# Substitutions in a minibinder against MeaB

The target was the methylmalonyl-CoA mutase-associated GTPase MeaB from Flavobacteriia, possibly a single domain of it.

Target sequence: MAINPNFHAPEREHWNVPALAEGIRRGDRSALARGITLVESDLSTDQGAAAELLTKLQPEPSDQPSSFRLGITGNPGAGKSTLIEALGTHWSEAGHRVAVLAIDPSSSQHHGSILGDKTRMEMLGKATGAFIRPSPSAGALGGIHSQTSEVIQLFEAAGFSRIVIETVGVGQNETAIQGVVDFTLLVALPGAGDEVQGLKRGVMEAADLIWVNKADGAHKAAAEQAAGQLRQALGLFNRADDQHVEVLVGSALDQASLTPLWDALDRGLRWGWASDRTVERRRAQKRTHMTRRIQAGLWSEALDQGQSVLAELEEKVANGELSPTEGALEFLRHLSAKHR

Starting binder: MSLSDFLRELRHNTMEIIDLLRGIDDEGERAEKVHMFHSMERFRAKQNVRNPADLEAILLFLAAIEDAYDNGKNLDEQLERIRELADAFFVEEN

A model of the two together, with the target as the first chain:
């Protein structure tokens, strides 16, 4: 199988950004899906329309956020999808519109039939009425897609008041989730291959609430022990904001065990709004995101202009013909020459 | 994964989206499926396709599929256009 060398993509119609923005504001699911594709586009020809759409959908200045952005993190198999289903149902029954950016556990597990297999996330959408969007952050450094902030803005413009971002794992880039959410829930398992002291400090520092899942049957004692260890570990950290991080224990199979979790999330939401923490956190997030977009754009341009030179220099550096510093300076000189 | 294997999977997934959309009555749900297909295949391409020219061609193909869906008059036209794009994009190697 090969790409036809004579294939020429047909000329696409120009984006009708005003109409797209209006459809999104009405909560039109088709318009929202199209808008997400636009803001996530890697095509240079889409960047102007994407920027125009995001500008048109900027909210009016307000003293109160229109949404709650919840991050849910934890190791694969911790039961995040089951909790998201329960939470989505809970918020939907309370009258909130729910959007979920969900991790697709994807790649090689769905050999050649990605859309033909029922995914847990498709079943979640049907069960809750939530708008479910796969997040292609799986396997990415930091676990967050670079356009996640833009997609969140579209959800808010469409009238979603509860936005859930599911992330993969507990990697070195735990601050990535803090850059896009208001509140972070860490889902842990009793006795999962990571001991409490094996959890990275960044993960525990990012968490505002910890849920030890699957505390039922034979696992109940292990779950309580894990919760005790987590509480002890949290007591050793000096948190800058003096916030108490609750550690709760329960099971998605026991609906009564979920009520304390719902109450803790509601307390976190109300505190963030009443104290202006959410507003100030979002302001900082916008500044950081702009800087990251600039850095990514500069690197992408450098690769477009100098990939072959970079590859040659990398080989020389690896072979000891150049120091890493010398190789970097030579690459930068090459890019400067091209920009003249 | 080889470019040939990736393309075989992409062609298969493109034919599956055509069949999936035919079975969905709600226009909003169909639009979500097309977007999800585009997002997932874009992610797979970025993970598996090393050559920049091949990656760009694949990204343009995916954008063309979504454009054909978004600007079709009815489902039959939308699906016919998507199939025509797939027939034009993929070739067998000898």
């Amino acid at each position: 199988m090969a790409i036809n060398p004579n294939f020429h993509a047909p000329e696409r119609e120009h984006w009708n950004v005003p109409a797209l923005a209006e459809g999104i504001r009405r909560g039109d699911r088709s318009a929202l899906a199209r808008g997400i594709t636009l803001v996530e586009s890697d095509l240079s020809t889409d960047q102007g329309a994407a920027a125009e759409l995001l500008t048109k959908l900027q909210p009016e200045p307000s003293d109160q956020p229109s949404s709650f952005r919840l991050g849910i993190t934890g190791n694969p198999g911790a039961g995040k999808s089951t909790l998201i289903e329960a939470l989505g149902t809970h918020w939907s029954e309370a009258g909130h519109r729910v959007a979920v950016l969900a991790i697709d556990p994807s790649s090689s597990q769905h050999h050649g039939s990605i859309l033909g297999d029922k995914t847990r996330m498709e079943m979640l959408g049907k069960a809750t009425g939530a708008f479910i969007r796969p997040s292609p952050s799986a396997g990415a450094l930091g676990g967050i897609h670079s356009q996640t902030s833009e997609v969140i803005q579209l959800f808010e413009a469409a009238g979603f008041s509860r936005i859930v971002i599911e992330t993969v794992g507990v990697g070195q880039n735990e601050t990535a989730i803090q850059g896009v959410v208001d509140f972070t829930l860490l889902v842990a398992l009793p006795g999962a291959g990571d001991e409490v002291q094996g959890l990275k400090r960044g993960v525990m520092e990012a968490a505002d609430l910890i849920w030890v899942n699957k505390a039922d049957g034979a696992h109940k004692a292990a779950a309580e022990q894990a919760a005790g260890q987590l509480r002890q570990a949290l007591g050793l950290f000096n948190r800058a904001d003096d916030q108490h991080v609750e550690v709760l224990v329960g099971s998605a199979l026991d609906q009564a065990s979920l009520t304390p979790l719902w109450d803790a999330l509601d307390r976190g939401l109300r505190w963030g709004w009443a104290s202006d923490r959410t507003v100030e956190r979002r302001r900082a997030q916008k500044r950081t995101h702009m800087t990251r977009r600039i850095q990514a754009g500069l690197w992408s341009e450098a690769l477009d202009q100098g990939q072959s030179v970079l590859a040659e220099l990398e080989e020389k550096v690896a072979n000891g013909e150049l120091s890493p510093t010398e190789g970097a300076l030579e690459f930068l000189r090459h890019l400067s020459a091209k920009h003249r | 994964m080889s470019l040939s294997d990736f393309l075989r999977e992409l062609r298969h997934n493109t034919m599956e989206i055509i069949d999936l959309l035919r079975g969905i009555d709600d226009e909003g749900e169909r639009a979500e499926k097309v977007h999800m297909f585009h997002s997932m295949e874009r992610f797979r391409a970025k993970q598996n396709v090393r050559n920049p020219a091949d990656l760009e061609a694949i990204l343009l193909f995916l954008a063309a599929i979504e454009d054909a869906y978004d600007n079709g008059k009815n489902l039959d036209e939308q699906l016919e256009r998507i199939r025509e794009l797939a027939d034009a994009f993929f070739v067998e190697e000898n």

Nothing here was measured; every structure and outcome is a computed prediction.

## The binder's central helices

With Lys33→Gln and Leu59→Phe, the predicted association improved over the starting binder. Leu59 had only grazed the target's Asp42 and Leu43, whereas the larger Phe packed against both. Gln33 settled against target Lys118, perhaps helped by losing a like charge. Either substitution could have been responsible, and this variant became the template.

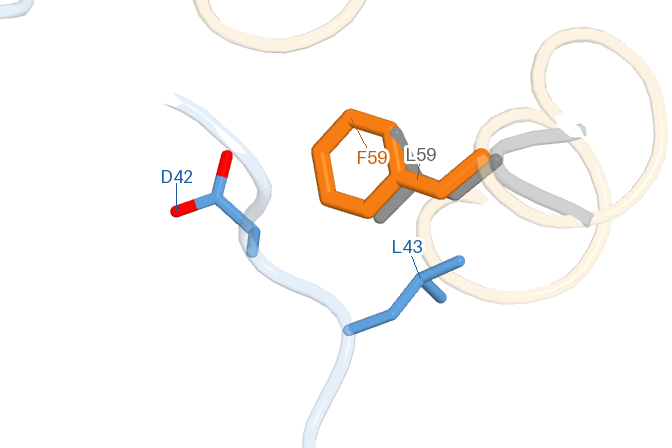
Leu59→Phe beside target Asp42 and Leu43, with the old side chain gray, the new one orange and target residues blue. The close-ups each come from a single predicted structure, whose polar contacts are dashed; a bond that most other predictions lack is treated as absent in the text.

For predicted binding, Met40→Phe with Ala88→Asp was inconsequential. The ring in helix 2 kept target Pro134 but traded Ile114 and Asp117 for Ser107, Ser135 and Pro136. In helix 4, Asp88 added a hydrogen bond to target Asn4. The template stayed.

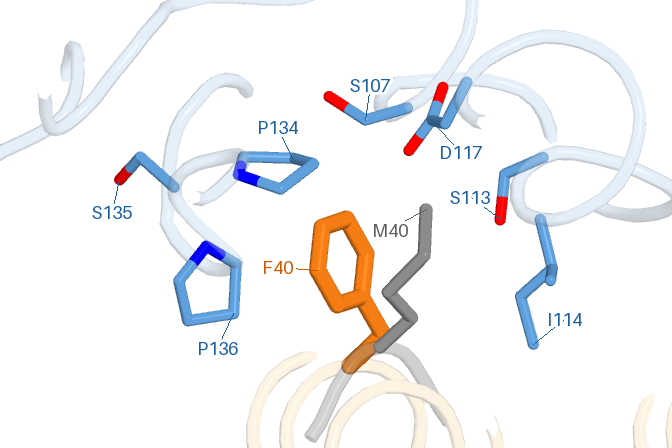
Met40→Phe among target Ser107, Ile114, Asp117 and Pro134 to Pro136.

The modelled interface with Phe43→Tyr and Ala88→Asp was about equal to the template's. Tyr43 lay on target Pro136 as Phe had, its hydroxyl finding no partner. Asp88 again bonded to target Asn4 without evident benefit, and neither was kept.

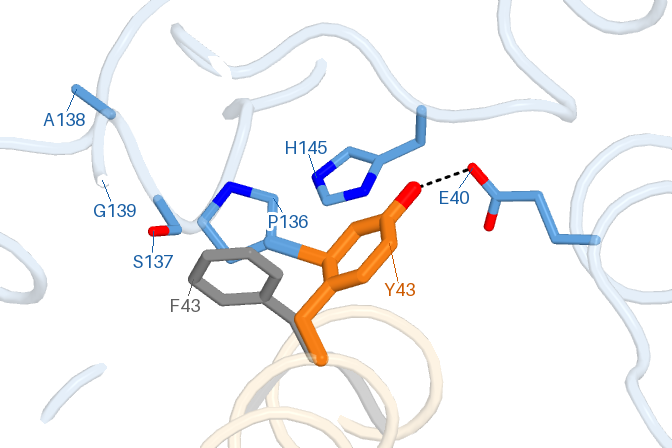
Phe43→Tyr near target Pro136, Ala138 and His145.

## Helix contacts and the target's N-terminal tail

Next came Glu32→Tyr with Val91→Phe, predicted to do little to binding. Tyr32 gave up a salt bridge to target Arg29 but packed against Arg29 and Phe131 and bonded to the Ile132 backbone, plausibly an even exchange. In the binder's C-terminal loop, Phe91 preserved the main-chain hydrogen bond with target Ala2. The template was unchanged.

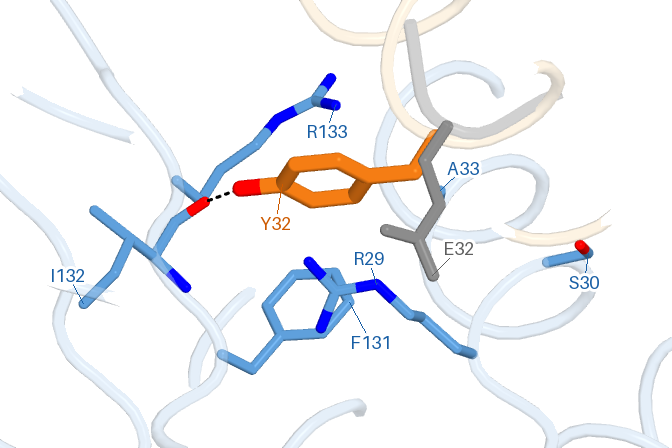
Glu32→Tyr beside target Arg29, Phe131 and Ile132.

With Pro52→Asn and Ala63→Val in helix 3, the modelled association deteriorated, and both were dropped. Residue 52 still only brushed target Gln307, while Val63 added Leu43 to its contact with target Arg12. These contacts did not explain the decline, although β-branched valine generally suits helices less well than alanine.

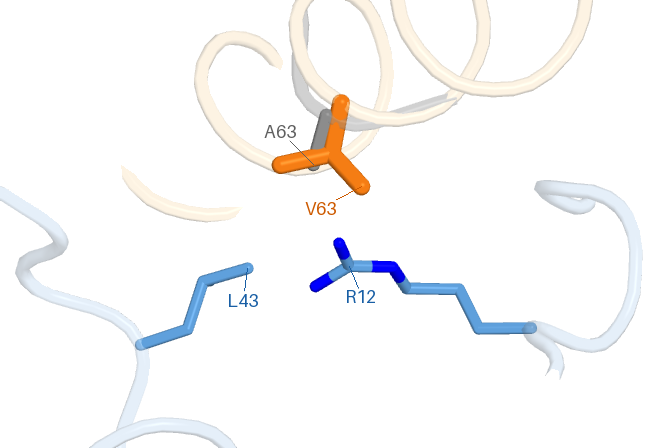
Ala63→Val beside target Arg12 and Leu43.

Arg8→Gln with Phe90→Leu made no appreciable difference to predicted binding. Residue 8, in helix 1, remained at the fringe of target Met1, and Leu90 covered that methionine as Phe had, suggesting that a ring was unnecessary there. Neither was carried forward.

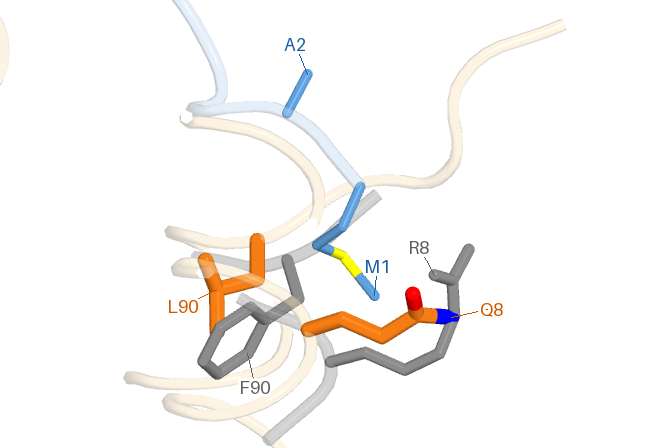
Phe90→Leu and Arg8→Gln near target Met1 and Ala2.

The variant combining Glu32→Asn, Phe43→Trp, Lys46→His and Val91→Gln was predicted to bind worse than the template. Asn32 lost the salt bridge to target Arg29, and His46 reduced the one with Asp42 to a hydrogen bond. Trp43 reached target Ala138, while Gln91 kept its backbone bond to Ala2 but stopped packing there. Losing both ion pairs was a plausible cause, though none of the four was tested alone. All were discarded.

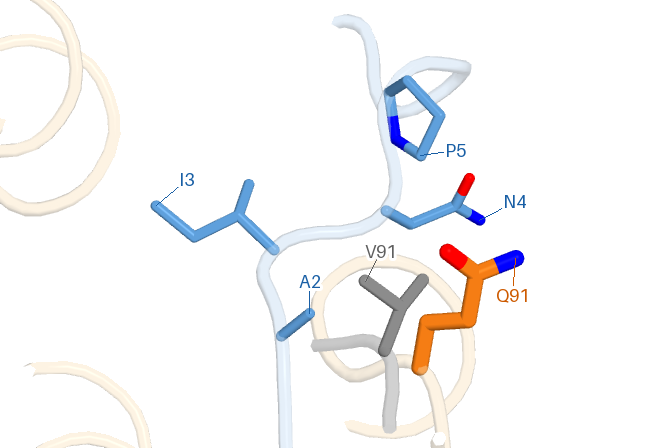
Val91→Gln along target Ala2 to Pro5.

For Asp54→Glu with Glu93→Asp, the prediction was essentially unchanged binding. Both preserved the charge. Glu54 still rested on target Ile3, and the shorter Asp93 exchanged packing on Ala2 for a hydrogen bond to the Met1 backbone. The template stood.

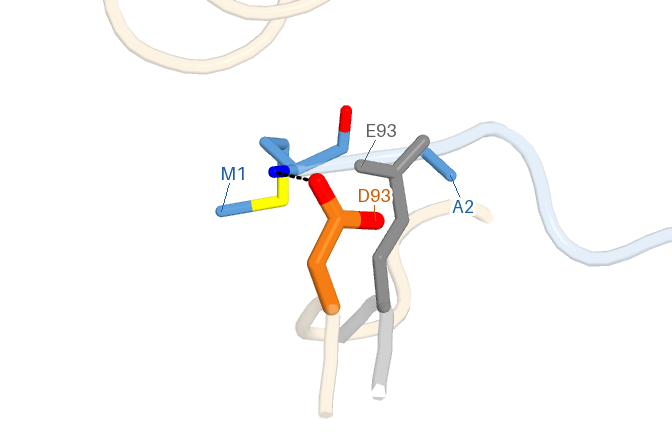
Glu93→Asp beside target Met1 and Ala2.

## Around target Arg29 and Arg34, and along the tail

With Glu56→Gln and Asp70→Tyr, the computed association strengthened. Tyr70 surrendered a salt bridge to target Arg34 but stayed packed against it, as aromatic rings often do with arginine. Gln56 lightly touched target Leu43, where Glu had made no steady contact. Elsewhere, binder Asp26 gained a salt bridge to target Arg29. Credit could not be divided, and both substitutions entered the template.

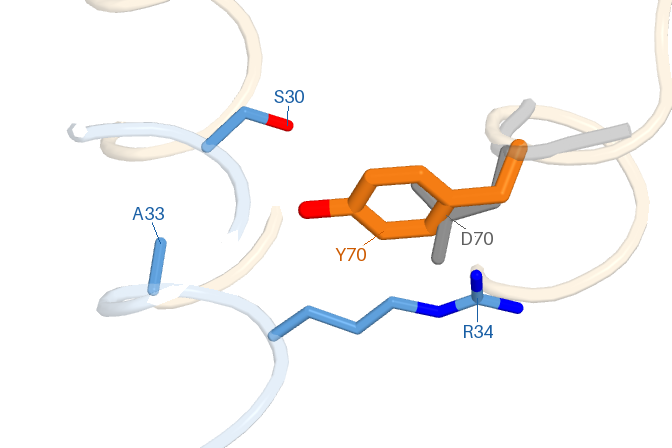
Asp70→Tyr near target Ser30, Ala33 and Arg34.

For predicted binding, Leu7→Ile, Arg8→Ile, Asp26→Glu and Pro52→Thr together were severely harmful. The template had used Leu7 to cover target Met1 to Ile3, Asp26 to pair with Arg29, and Pro52 to touch Gln307. The variant could not be placed reliably on the target, leaving no new contacts to interpret, and it was rejected.

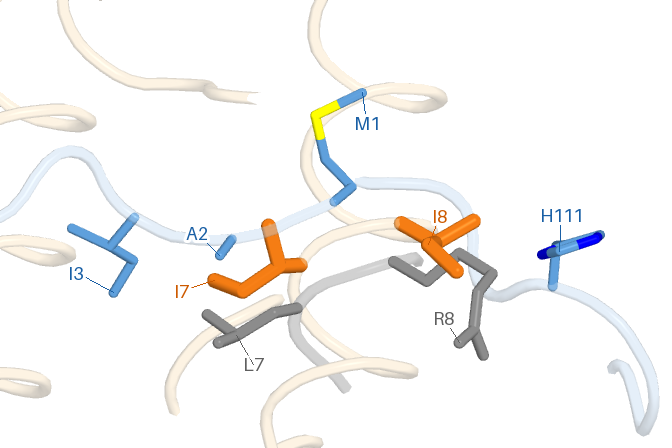
Leu7→Ile and Arg8→Ile with target Met1, Ala2, Ile3 and His111.

The modelled interface with Leu7→Ile and Glu93→Arg roughly matched the template's. Ile7 covered the same three target residues as Leu, so it was unlikely to have caused the preceding collapse alone. Arg93 left target Ala2 and only skimmed Met1. Neither was retained.

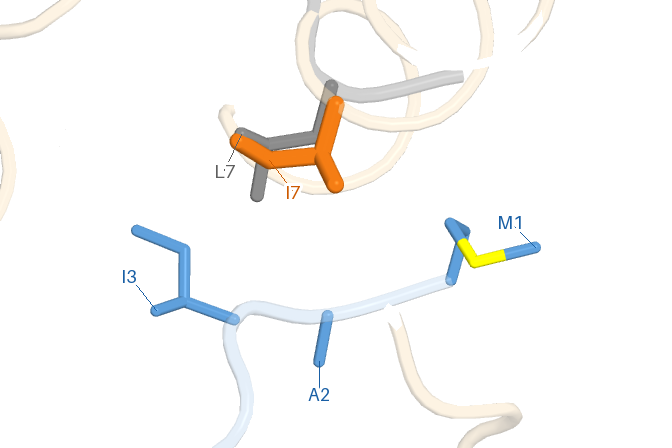
Leu7→Ile against target Met1, Ala2 and Ile3.

The next variant carried Gly28→Trp, His38→Asn, Tyr70→Glu and Val91→Ile, and was predicted to reduce binding. Trp28 spread over target Arg29, Ala33 and Phe131, and Ile91 added Ile3. However, Asn38 lost hold of target Thr37, Glu70 touched Arg34 without forming a salt bridge, and binder Asp26 lost its pairing with Arg29. The bulky tryptophan may have displaced useful neighbors, but its effect was not isolated. The template was kept.

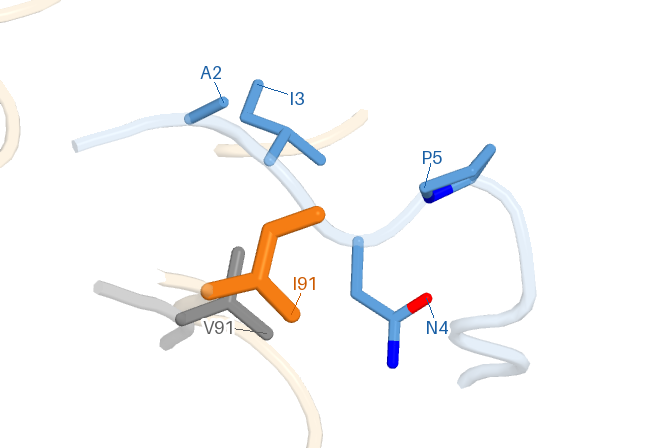
Val91→Ile along target Ala2 to Pro5.

## Helix 2 and the target's Phe131 to Ala138 stretch

With Phe43→Leu and Ala64→Val, the predicted association held steady. Leu43 retained target Pro136 but no longer reached Ser137 or Ala138, while Val64, in helix 3, added target Arg12 to its contact with Pro10. The changes may have offset each other, and neither was adopted.

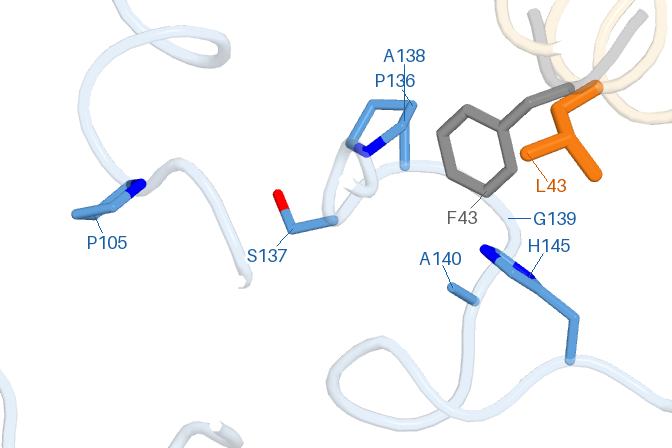
Phe43→Leu near target Pro136, Ser137 and Ala138.

For predicted binding, His35→Ser, Met36→Glu, Asn48→Tyr and Glu93→Asp were jointly beneficial. The small Ser35 gave up packing on target Ile36 and Arg133, kept hydrogen bonds to Thr37 and Arg133, and added backbone-mediated bonds with Ala33 and Arg133. It may have let the helix sit closer. Glu36 touched target Pro134 as Met had, and Tyr48 just reached Ser108. Asp93 bonded to the backbone of target Met1 and Ala2, though it had brought no gain in an earlier pair. All four joined the template.

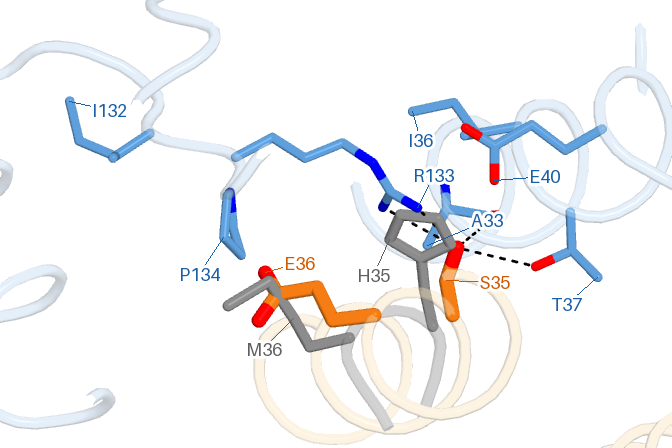
His35→Ser and Met36→Glu near target Ala33, Thr37, Arg133 and Pro134.

The computed interface with Glu32→Lys and Pro52→Arg was comparable to the template's. Lys32 lost the salt bridge to target Arg29 but kept Phe131 and bonded to the Ile132 backbone. Arg52 gained a salt bridge to target Asp304, a hydrogen bond to Ser300 and packing on Leu303. Gains and losses possibly cancelled, and the template remained.

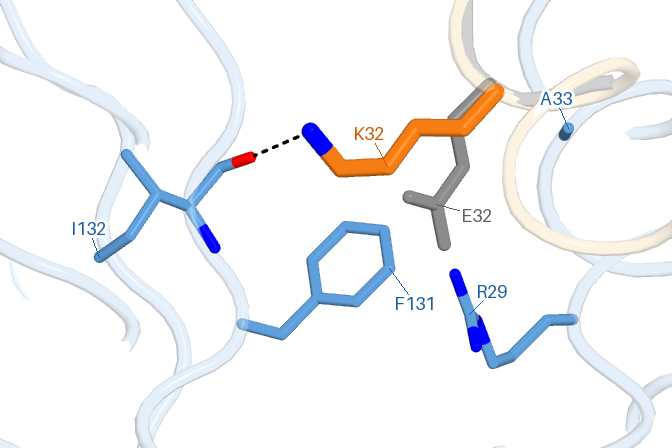
Glu32→Lys beside target Arg29, Phe131 and Ile132.

## The resulting interface

The best design carried Lys33→Gln, His35→Ser, Met36→Glu, Asn48→Tyr, Glu56→Gln, Leu59→Phe, Asp70→Tyr and Glu93→Asp. It was predicted to bind far better than the starting binder, with a confidently modelled interface.

Final binder: MSLSDFLRELRHNTMEIIDLLRGIDDEGERAEQVSEFHSMERFRAKQYVRNPADLQAIFLFLAAIEDAYYNGKNLDEQLERIRELADAFFVEDN

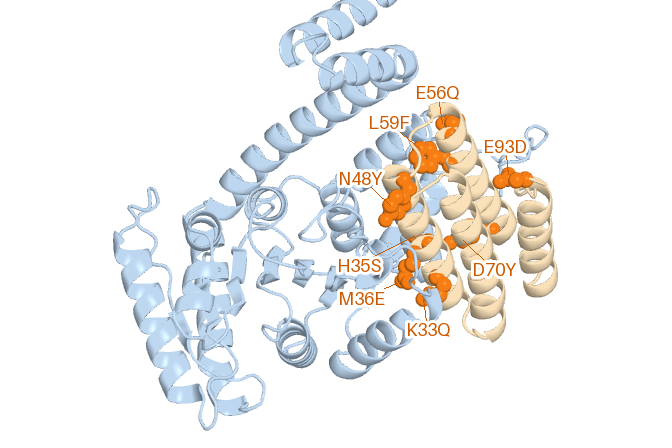
The final complex, with the target pale blue, the binder pale orange and the substituted side chains as orange spheres.

The predictions favored a small hydrogen-bonding residue at binder position 35, facing target Ala33, Thr37 and Arg133, and aromatic rings at 59, over target Asp42 and Leu43, and at 70, against Arg34. Neutral glutamines at 33 and 56 accompanied these gains. Each arrived with other substitutions, so the evidence supports the combinations.

The target's N-terminal tail was held by hydrophobic binder residues at 7, 85, 89 and 90 and by backbone bonds from 88, 89 and 91. Binder position 43 covered target Pro136, with Phe, Tyr or Leu all tolerated. Binder Asp26 and Glu32 paired with target Arg29, and binder Arg42 and Lys46 with Asp42. The bridge at 32 appeared dispensable when a long side chain reached target Phe131 and Ile132 instead.

The predictions argued against shortening 32 while removing the charge at 46, and against Trp28 combined with Asn38 and Glu70. Asn or Thr at 52 also appeared only in poorer variants, always with other changes. Extra contacts, such as the hydrogen bond from Asp88, did not by themselves promise better predicted binding.